# Editing a minibinder against a metal-dependent transcriptional regulator

The starting design was a 91-residue minibinder that laid three strands and a loop across a mostly helical surface of its target, a metal-dependent transcriptional regulator from Eubacteriales (possibly one domain of it). All structures and outcomes here were predicted by a model, not measured.

Target sequence: MNQADKRYLEAIYIISMRHEHTRAVDIAKKVKVTRASVSRAIKRLEEQKLICVENKSITLTKIGLEKARKVYYKQVLLEHFFAKVINVSEEVAQKDAEGIKHYISDEVCLNIQKFLLDW

Starting design: EKISYEEALEKLRKALFKNLKISKGDELSEEEIKKEAERILEKIIKKYNSEEGKKELIDAFSGENIKPQIDFTDGIVNIFFPENKPLMVKV

Predicted structure:
């Protein structure tokens, strides 16, 4: 799964926290790309069985949900760590987490989580 | 307007029950799921008992149509919100 597909899965996951139904237009606005780009991504994600499309409503499959959560989890965990422990602004925490989340190991994230639970 | 602390707790209880039913509904009875949801809720209440902690709970549930995503992995409960910091508790 490429980086662009991870961005689309993450967007669908976040949109689902507020809306019962996710549409291609919602994804396009969230990711700030064209409807054509979203349409191609939907086809790839559906072929990978990561989403289902029914009556223009896009939902995550069980596997898609697992992968989307993993991507989103690293972003949120790093933001929280940078803001709470390192004491940087929320803006800096968000930007820096975005910049490193795809490069940081699962081991580092797990240990950050364990540290935050006792913080 | 902000909801009350009791309203936030009720929304949290419902979210925990719903997400546990999805995750463990094949393994646990509805009564067991209710007991587990209440056990997790009590741990969250204890962790977020300060004035700041209660404010975090209230703020997290004060938006419209909040459908938090909850992860139950390795004895940790993570509750993710669209625009608020996660709630995390060891269970």
């Amino acid at each position: 799964m490429n980086q662009a597909d991870k961005r689309y899965l993450e967007a669908i996951y976040i949109i689902s926290m507020r809306h019962e139904h996710t549409r291609a237009v919602d994804i396009a606005k969230k990711v700030k790309v064209t409807r054509a780009s979203v349409s191609r991504a939907i086809k790839r994600l559906e072929e990978q069985k990561l989403i289902c499309v029914e009556n223009k409503s896009i939902t995550l499959t069980k596997i898609g949900l697992e992968k989307a959560r993993k991507v989103y989890y690293k972003q949120v965990l790093l933001e929280h760590f940078f803001a709470k422990v390192i004491n940087v602004s929320e803006e800096v925490a968000q930007k820096d987490a975005e910049g490193i989340k795809h490069y940081i190991s699962d081991e580092v994230c797990l240990n950050i989580q364990k540290f935050l639970l006792d913080w | 307007e902000k909801i009350s602390y009791e309203e936030a707790l009720e929304k949290l209880r419902k979210a925990l029950f719903k997400n546990l039913k999805i995750s463990k509904g094949d393994e646990l009875s509805e009564e067991e799921i209710k007991k587990e949801a209440e056990r997790i809720l009590e741990k969250i209440i204890k962790k977020y008992n300060s004035e700041e902690g209660k404010k975090e709970l209230i703020d997290a549930f004060s938006g419209e149509n909040i459908k938090p995503q909850i992860d139950f992995t390795d004895g940790i409960v993570n509750i993710f919100f669209p625009e608020n910091k996660p709630l995390m508790v060891k269970v």

The binder's second strand set F80 against target Y72, Y73 and V76, P82 against M17 and R18, and I76 against Q113 and L117. On its first strand, Q69 rested on target Y13 and M17, and D71 formed a salt bridge with R69. Binder loop residues E64 and K67 met the target around M17 to E20, while P86 on the third strand lay against target V76.

## K67P + K85R

Binder K67 lay against target M17, shared a backbone hydrogen bond with it and formed a salt bridge with E20. K85, on the third strand, only grazed target H80, K84 and E90. The model rated this variant less likely to bind than the start and could not place it reliably. Proline has neither a charge nor a backbone NH, which may have weakened the loop's hold, though the edits were not separated.

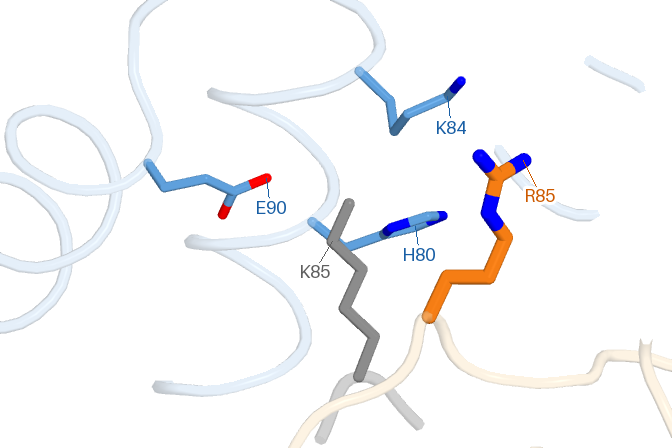
K85R near target H80, K84 and E90, with the old side chain gray, the new one orange and target residues blue. Dashes in these pictures mark polar contacts in a single prediction; the discussion ignores those that don't recur across predictions.

## E64Q + P82W + M88Y

Binder E64 had a backbone hydrogen bond to target R18, P82 sat against M17 and R18, and M88 brushed L77, H80 and L117. Binding became less likely by the model, and the arrangement of the complex was uncertain. Tryptophan may have been too bulky for the proline's place.

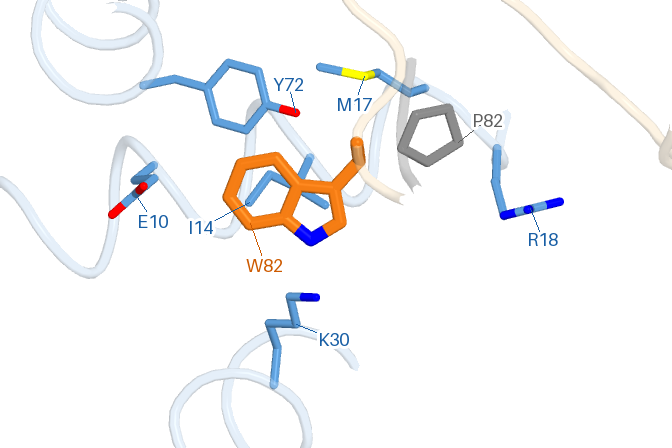
P82W laid onto the earlier design's pose, near target I14, M17, R18 and Y72.

## N78H

On the binder's second strand, N78 hydrogen-bonded to target Q113. With histidine there, the design was predicted to be about as likely to bind as the start, and the edit was not kept. Histidine can also form hydrogen bonds, but no dependable structure showed whether it did.

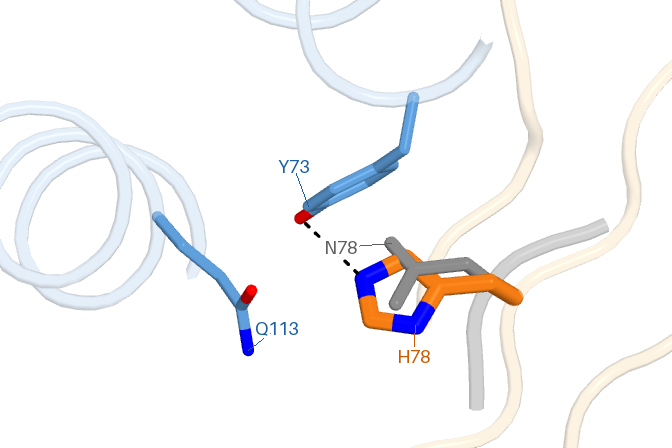
N78H beside target Y73 and Q113.

## I66M + Q69I

Binder loop residue I66 lightly touched target M17 and R18, while Q69 rested on Y13 and M17 and hydrogen-bonded to S16. This pair lowered the modelled likelihood of binding and gave no trustworthy placement. Isoleucine lacks glutamine's polar tip and branches close to the backbone, and either difference could have mattered.

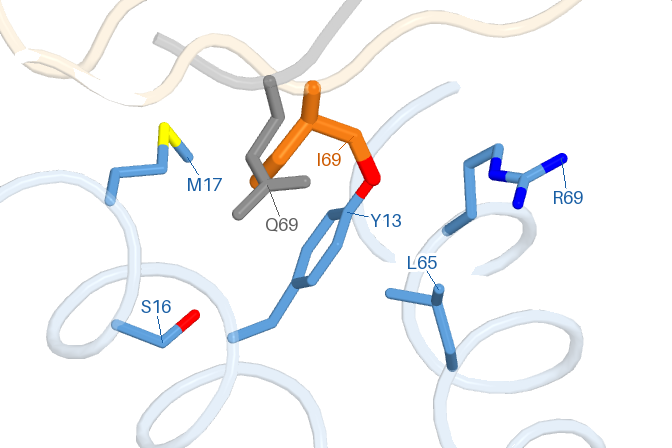
Q69I among target Y13, S16 and M17.

## E83N + K85E

Both binder residues were peripheral, E83 in a loop near target R18 and K85 near target H80, K84 and E90. The predicted chance of binding was essentially unchanged, so the start remained the best design so far. The new contacts were unresolved, but tolerance of a charge reversal suggested that K85 contributed little.

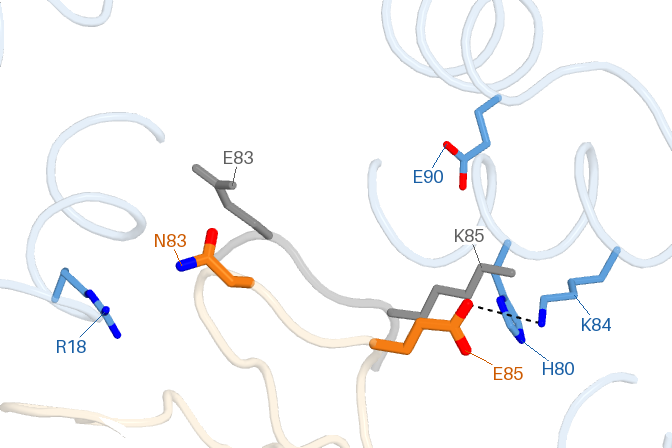
K85E and E83N with target R18, H80, K84 and E90.

## D71E + F80R

Binder D71 paired with target R69, and F80 lay against target Y72, Y73 and V76. The variant was less likely to bind, by the model, which settled on no clear pose. A charged arginine plausibly suited that aromatic and aliphatic patch poorly, although the longer acid at 71 may have shared the cost.

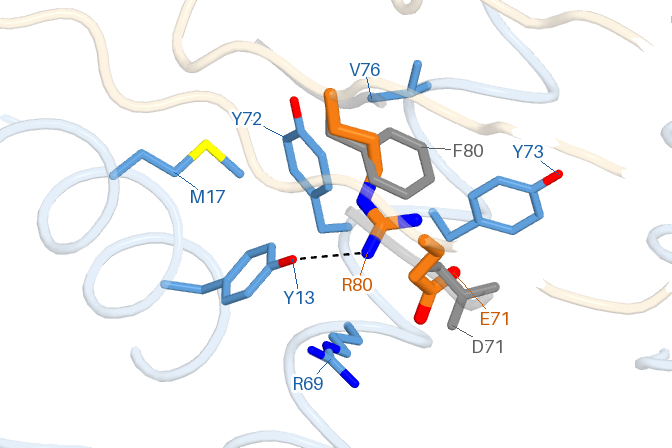
F80R and D71E with target R69, Y72, Y73 and V76.

## I66V + F81L + P82R

Binder I66 skimmed target M17 and R18, P82 pressed against the same pair, and F81 had a backbone hydrogen bond to Y72. The model judged binding less likely and left the docking uncertain. Arginine at 82 would have brought positive charge near target R18, one possible cause.

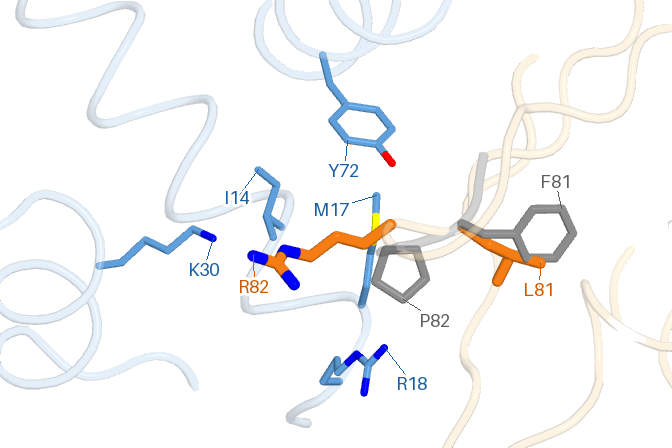
P82R and F81L near target M17, R18 and Y72.

## F80L

The ring of binder F80 met target Y72, Y73 and V76. Leucine made the design more likely to bind, by the model, and this became the best design so far.

L80 kept both tyrosines but no longer reached target V76. Binder N78 gained packing against target Y73, and K90 a salt bridge with D118, while binder Q69 lost its hydrogen bond to S16 and D71 its salt bridge with R69. A smaller side chain that stayed hydrophobic may have let the sheet settle more favorably.

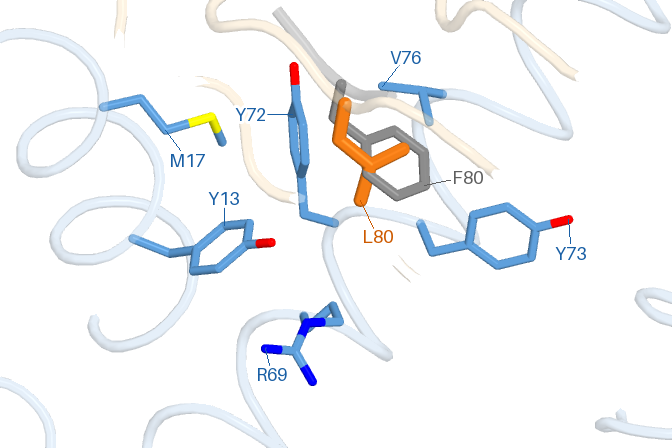
F80L facing target Y72, Y73 and V76.

## Q69L

In the F80L design, binder Q69 still rested on target Y13 and M17. Changing it alone made predicted binding far less likely, with no reliable pose. The hydrogen bond to target S16 was already gone, so the contacts did not explain so large a drop. Glutamine's reach or polarity apparently mattered.

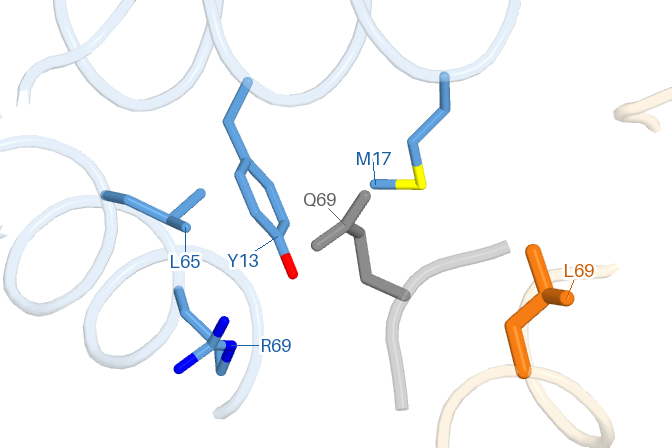
Q69L laid onto the earlier design's pose, among target Y13, M17, L65 and R69.

## K47D + Q69M

K47, on the binder's second helix, just reached target L117, and Q69 lay on Y13 and M17. The model found this variant far less likely to bind than the F80L design and could not position it with confidence. Methionine roughly matches glutamine's length, hinting that polarity counted at 69, though K47D may also have hurt.

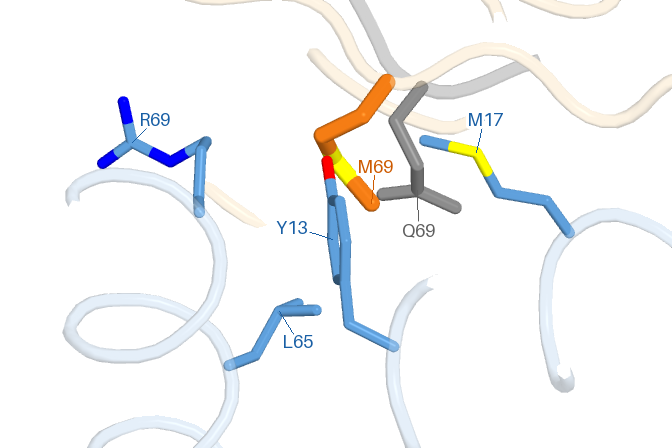
Q69M among target Y13, M17, L65 and R69.

## K47M + K67Y

Binder K47 had only slight contact with target L117, whereas K67 engaged M17 and paired with E20. The computed likelihood of binding fell, and no firm structure emerged. Tyrosine could not have kept the salt bridge, which may account for part of the decline.

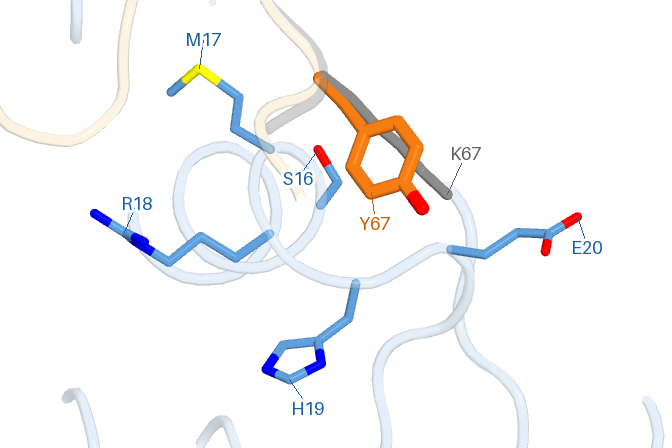
K67Y beside target M17, R18 and E20.

## N65M + F81N + K85Q

Binder N65 brushed target M17 and R18, K85 brushed H80 and E90, and F81 made its backbone hydrogen bond to Y72. Together the edits left the design less likely to bind in the model, its placement unclear. Asparagine favors strands less than phenylalanine does, so the second strand may have been loosened.

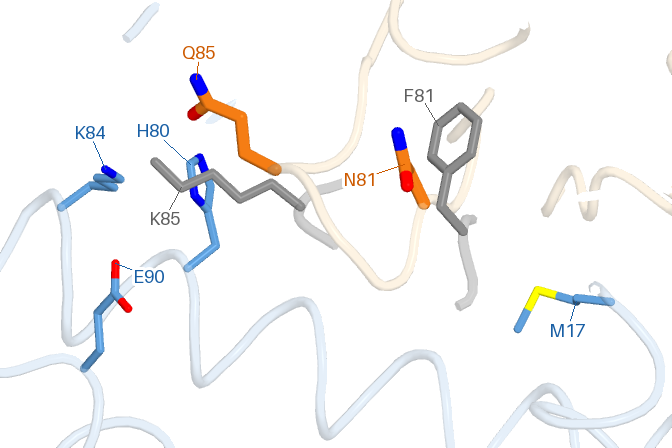
K85Q and F81N with target M17, H80, K84 and E90.

## S23D + I76V

S23, on the binder's first helix, had no consistent target contact, and binder I76 lay against target Q113 and L117. The variant was predicted more likely to bind than the F80L design, and both edits were carried forward.

Binder V76 kept only the packing with target L117, D23 still had no regular partner, and binder N78 gained a hydrogen bond to target Y73. The shorter valine may have let the strand shift, but these small changes did not clearly explain the gain.

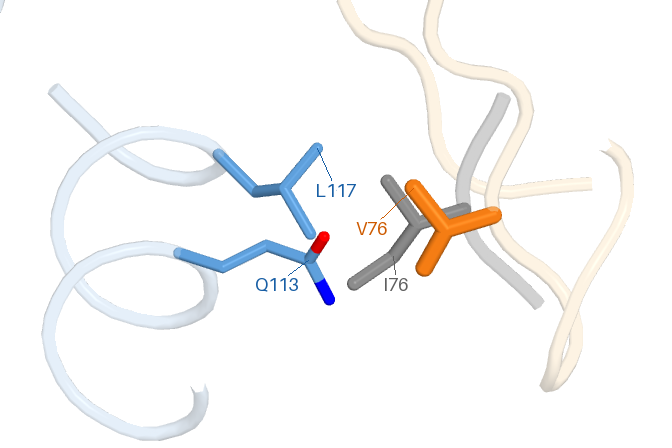
I76V against target Q113 and L117.

## N65S + P68A

Both binder loop residues touched the target only faintly, N65 at M17 and R18 and P68 at M17. By the model, binding became far less likely than for the best design so far, and no convincing complex formed. Direct contacts offered little explanation. The proline may have held the loop in a shape that positioned neighboring K67 and Q69.

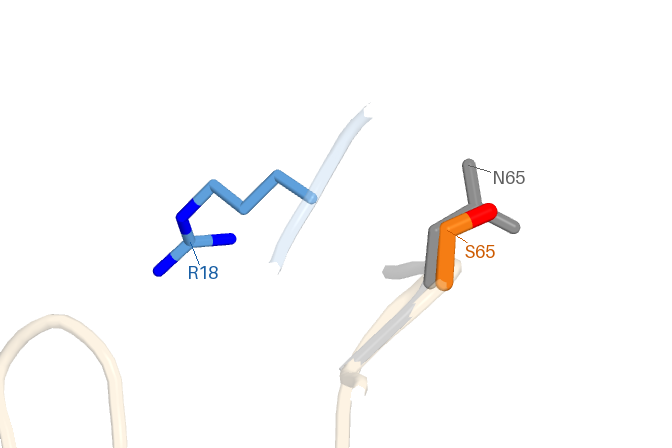
N65S near target R18.

## P86M

On the binder's third strand, P86 by now lay against target V76 and H80. Methionine made the design far more likely to bind, according to the model, and it became the best design so far.

M86 kept both contacts and added target L77. Binder L80 reached target V76, and N84 gained a backbone hydrogen bond to Y72 and a hydrogen bond to E79. Binder D71 lost its packing with target R69, and binder N78 and P82 lost hydrogen bonds to Y73 and Y72, respectively. The longer hydrophobic side chain probably filled this surface better, and removing proline may also have freed the strand's backbone.

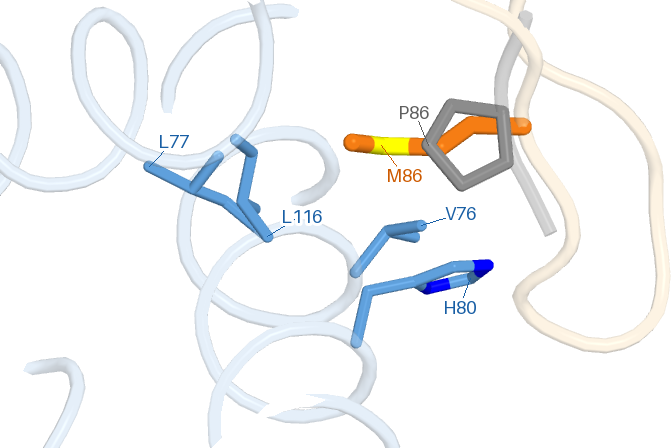
P86M among target V76, L77, H80 and L116.

## E56Q + Q69L + N78Y

E56, on the binder's third helix, formed a salt bridge with target K84. Binder Q69 lay on target Y13 and M17, and N78 touched Y73 and hydrogen-bonded to Q113. Modelled binding was far less likely than for the P86M design.

Q56 now barely reached target K84, L69 kept its packing, and Y78 stayed on target Y73 but hydrogen-bonded to R69 in place of Q113. The lost polar links may have contributed, and Q69L had already been costly alone.

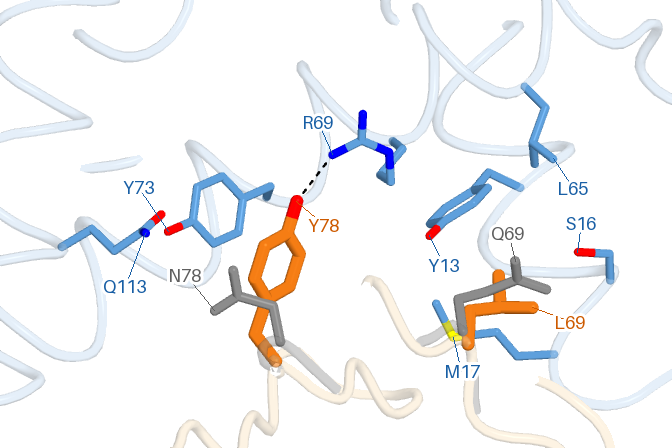
Q69L and N78Y with target Y13, M17, R69, Y73 and Q113.

## F81L + E83M + K85L

Binder F81 held its backbone hydrogen bond to target Y72, E83 now paired with R18, and K85 grazed target Y72, V76 and H80. These edits sharply reduced the predicted likelihood of binding.

L81 kept the backbone bond and L85 remained marginal, but M83 gave up the salt bridge and binder L80 slipped off target V76. The new hydrophobic groups apparently found little to cover in exchange for the lost charge pair.

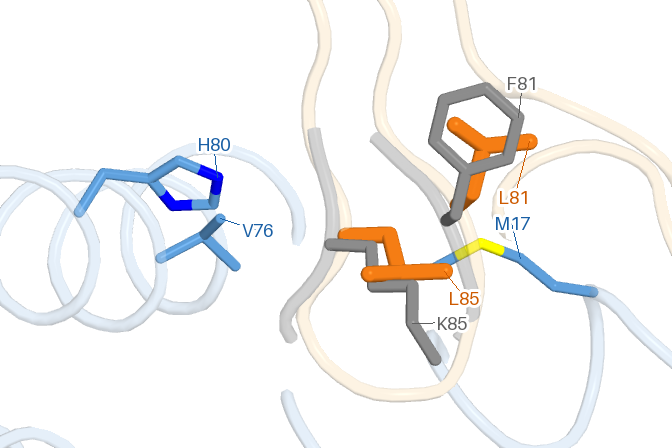
F81L and K85L with target M17, V76 and H80.

## I70A + T73Q + N84R

I70 and T73, on the binder's first strand, made no lasting target contact. Binder N84 lay against target V76 and E79, with a hydrogen bond to E79 and a backbone one to Y72. The model rated the variant more likely to bind than the P86M design, and all three edits were kept.

R84 retained the backbone bond and stretched along target Y72, Q75, V76, E79 and Q94, forming a salt bridge with E79 and a hydrogen bond to Q94. Binder A70 gained a backbone hydrogen bond to target R69, and Q73 bonded to target Y73 and Q113. Binder D23 paired with target R69, D71 packed against it again and I22 met L65, although L80 lost target V76. Longer polar side chains seemed to reach new partners, but no single edit could be credited.

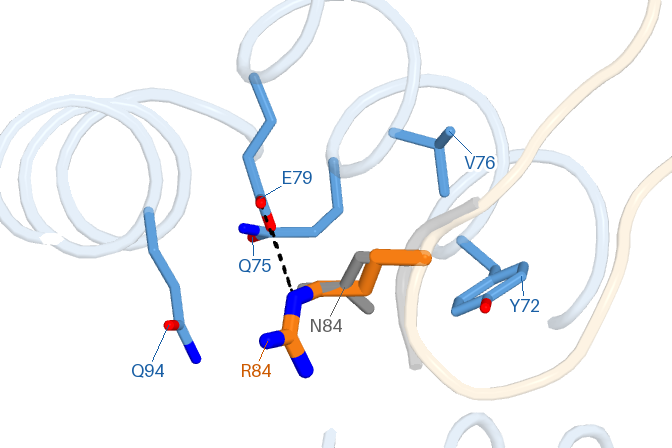
N84R along target Y72, Q75, V76, E79 and Q94.

## S23D + I70A + T73Q + I76V + F80L + N84R + P86M

The best design overall combined these edits. By the model it was far more likely to bind than the start, and its interface was predicted with confidence.

Final design: EKISYEEALEKLRKALFKNLKIDKGDELSEEEIKKEAERILEKIIKKYNSEEGKKELIDAFSGENIKPQADFQDGVVNILFPERKMLMVKV

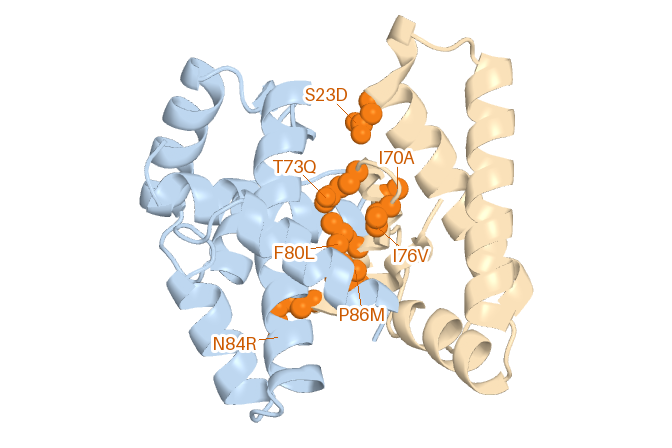
The final complex, with the target pale blue, the binder pale orange and side chains that differ from the start as orange spheres.

## What this target wants from a binder

The predictions favored aliphatic side chains against the target patch of Y72, Y73 and V76. Leucine at binder position 80 and methionine at 86 had the clearest support, each having helped alone. Binder V76 and M88 covered a second patch around target Q113 and L117.

Around these, the favored design placed complementary charges: binder R84 at target E79, D23 and D71 at R69, E83 at R18, and K90 at D118. Amides at binder positions 73 and 78 engaged target Y73 and Q113. Support for these came mainly from modelled contacts and combined edits.

Near target M17, the predictions favored keeping binder Q69, since every variant with a hydrophobic replacement fared worse. With less certainty, because edits came together, they argued against changing binder K67, P68 or F81, putting arginine at 80, enlarging P82, or trading the charges at 83 and 85 for hydrophobic groups.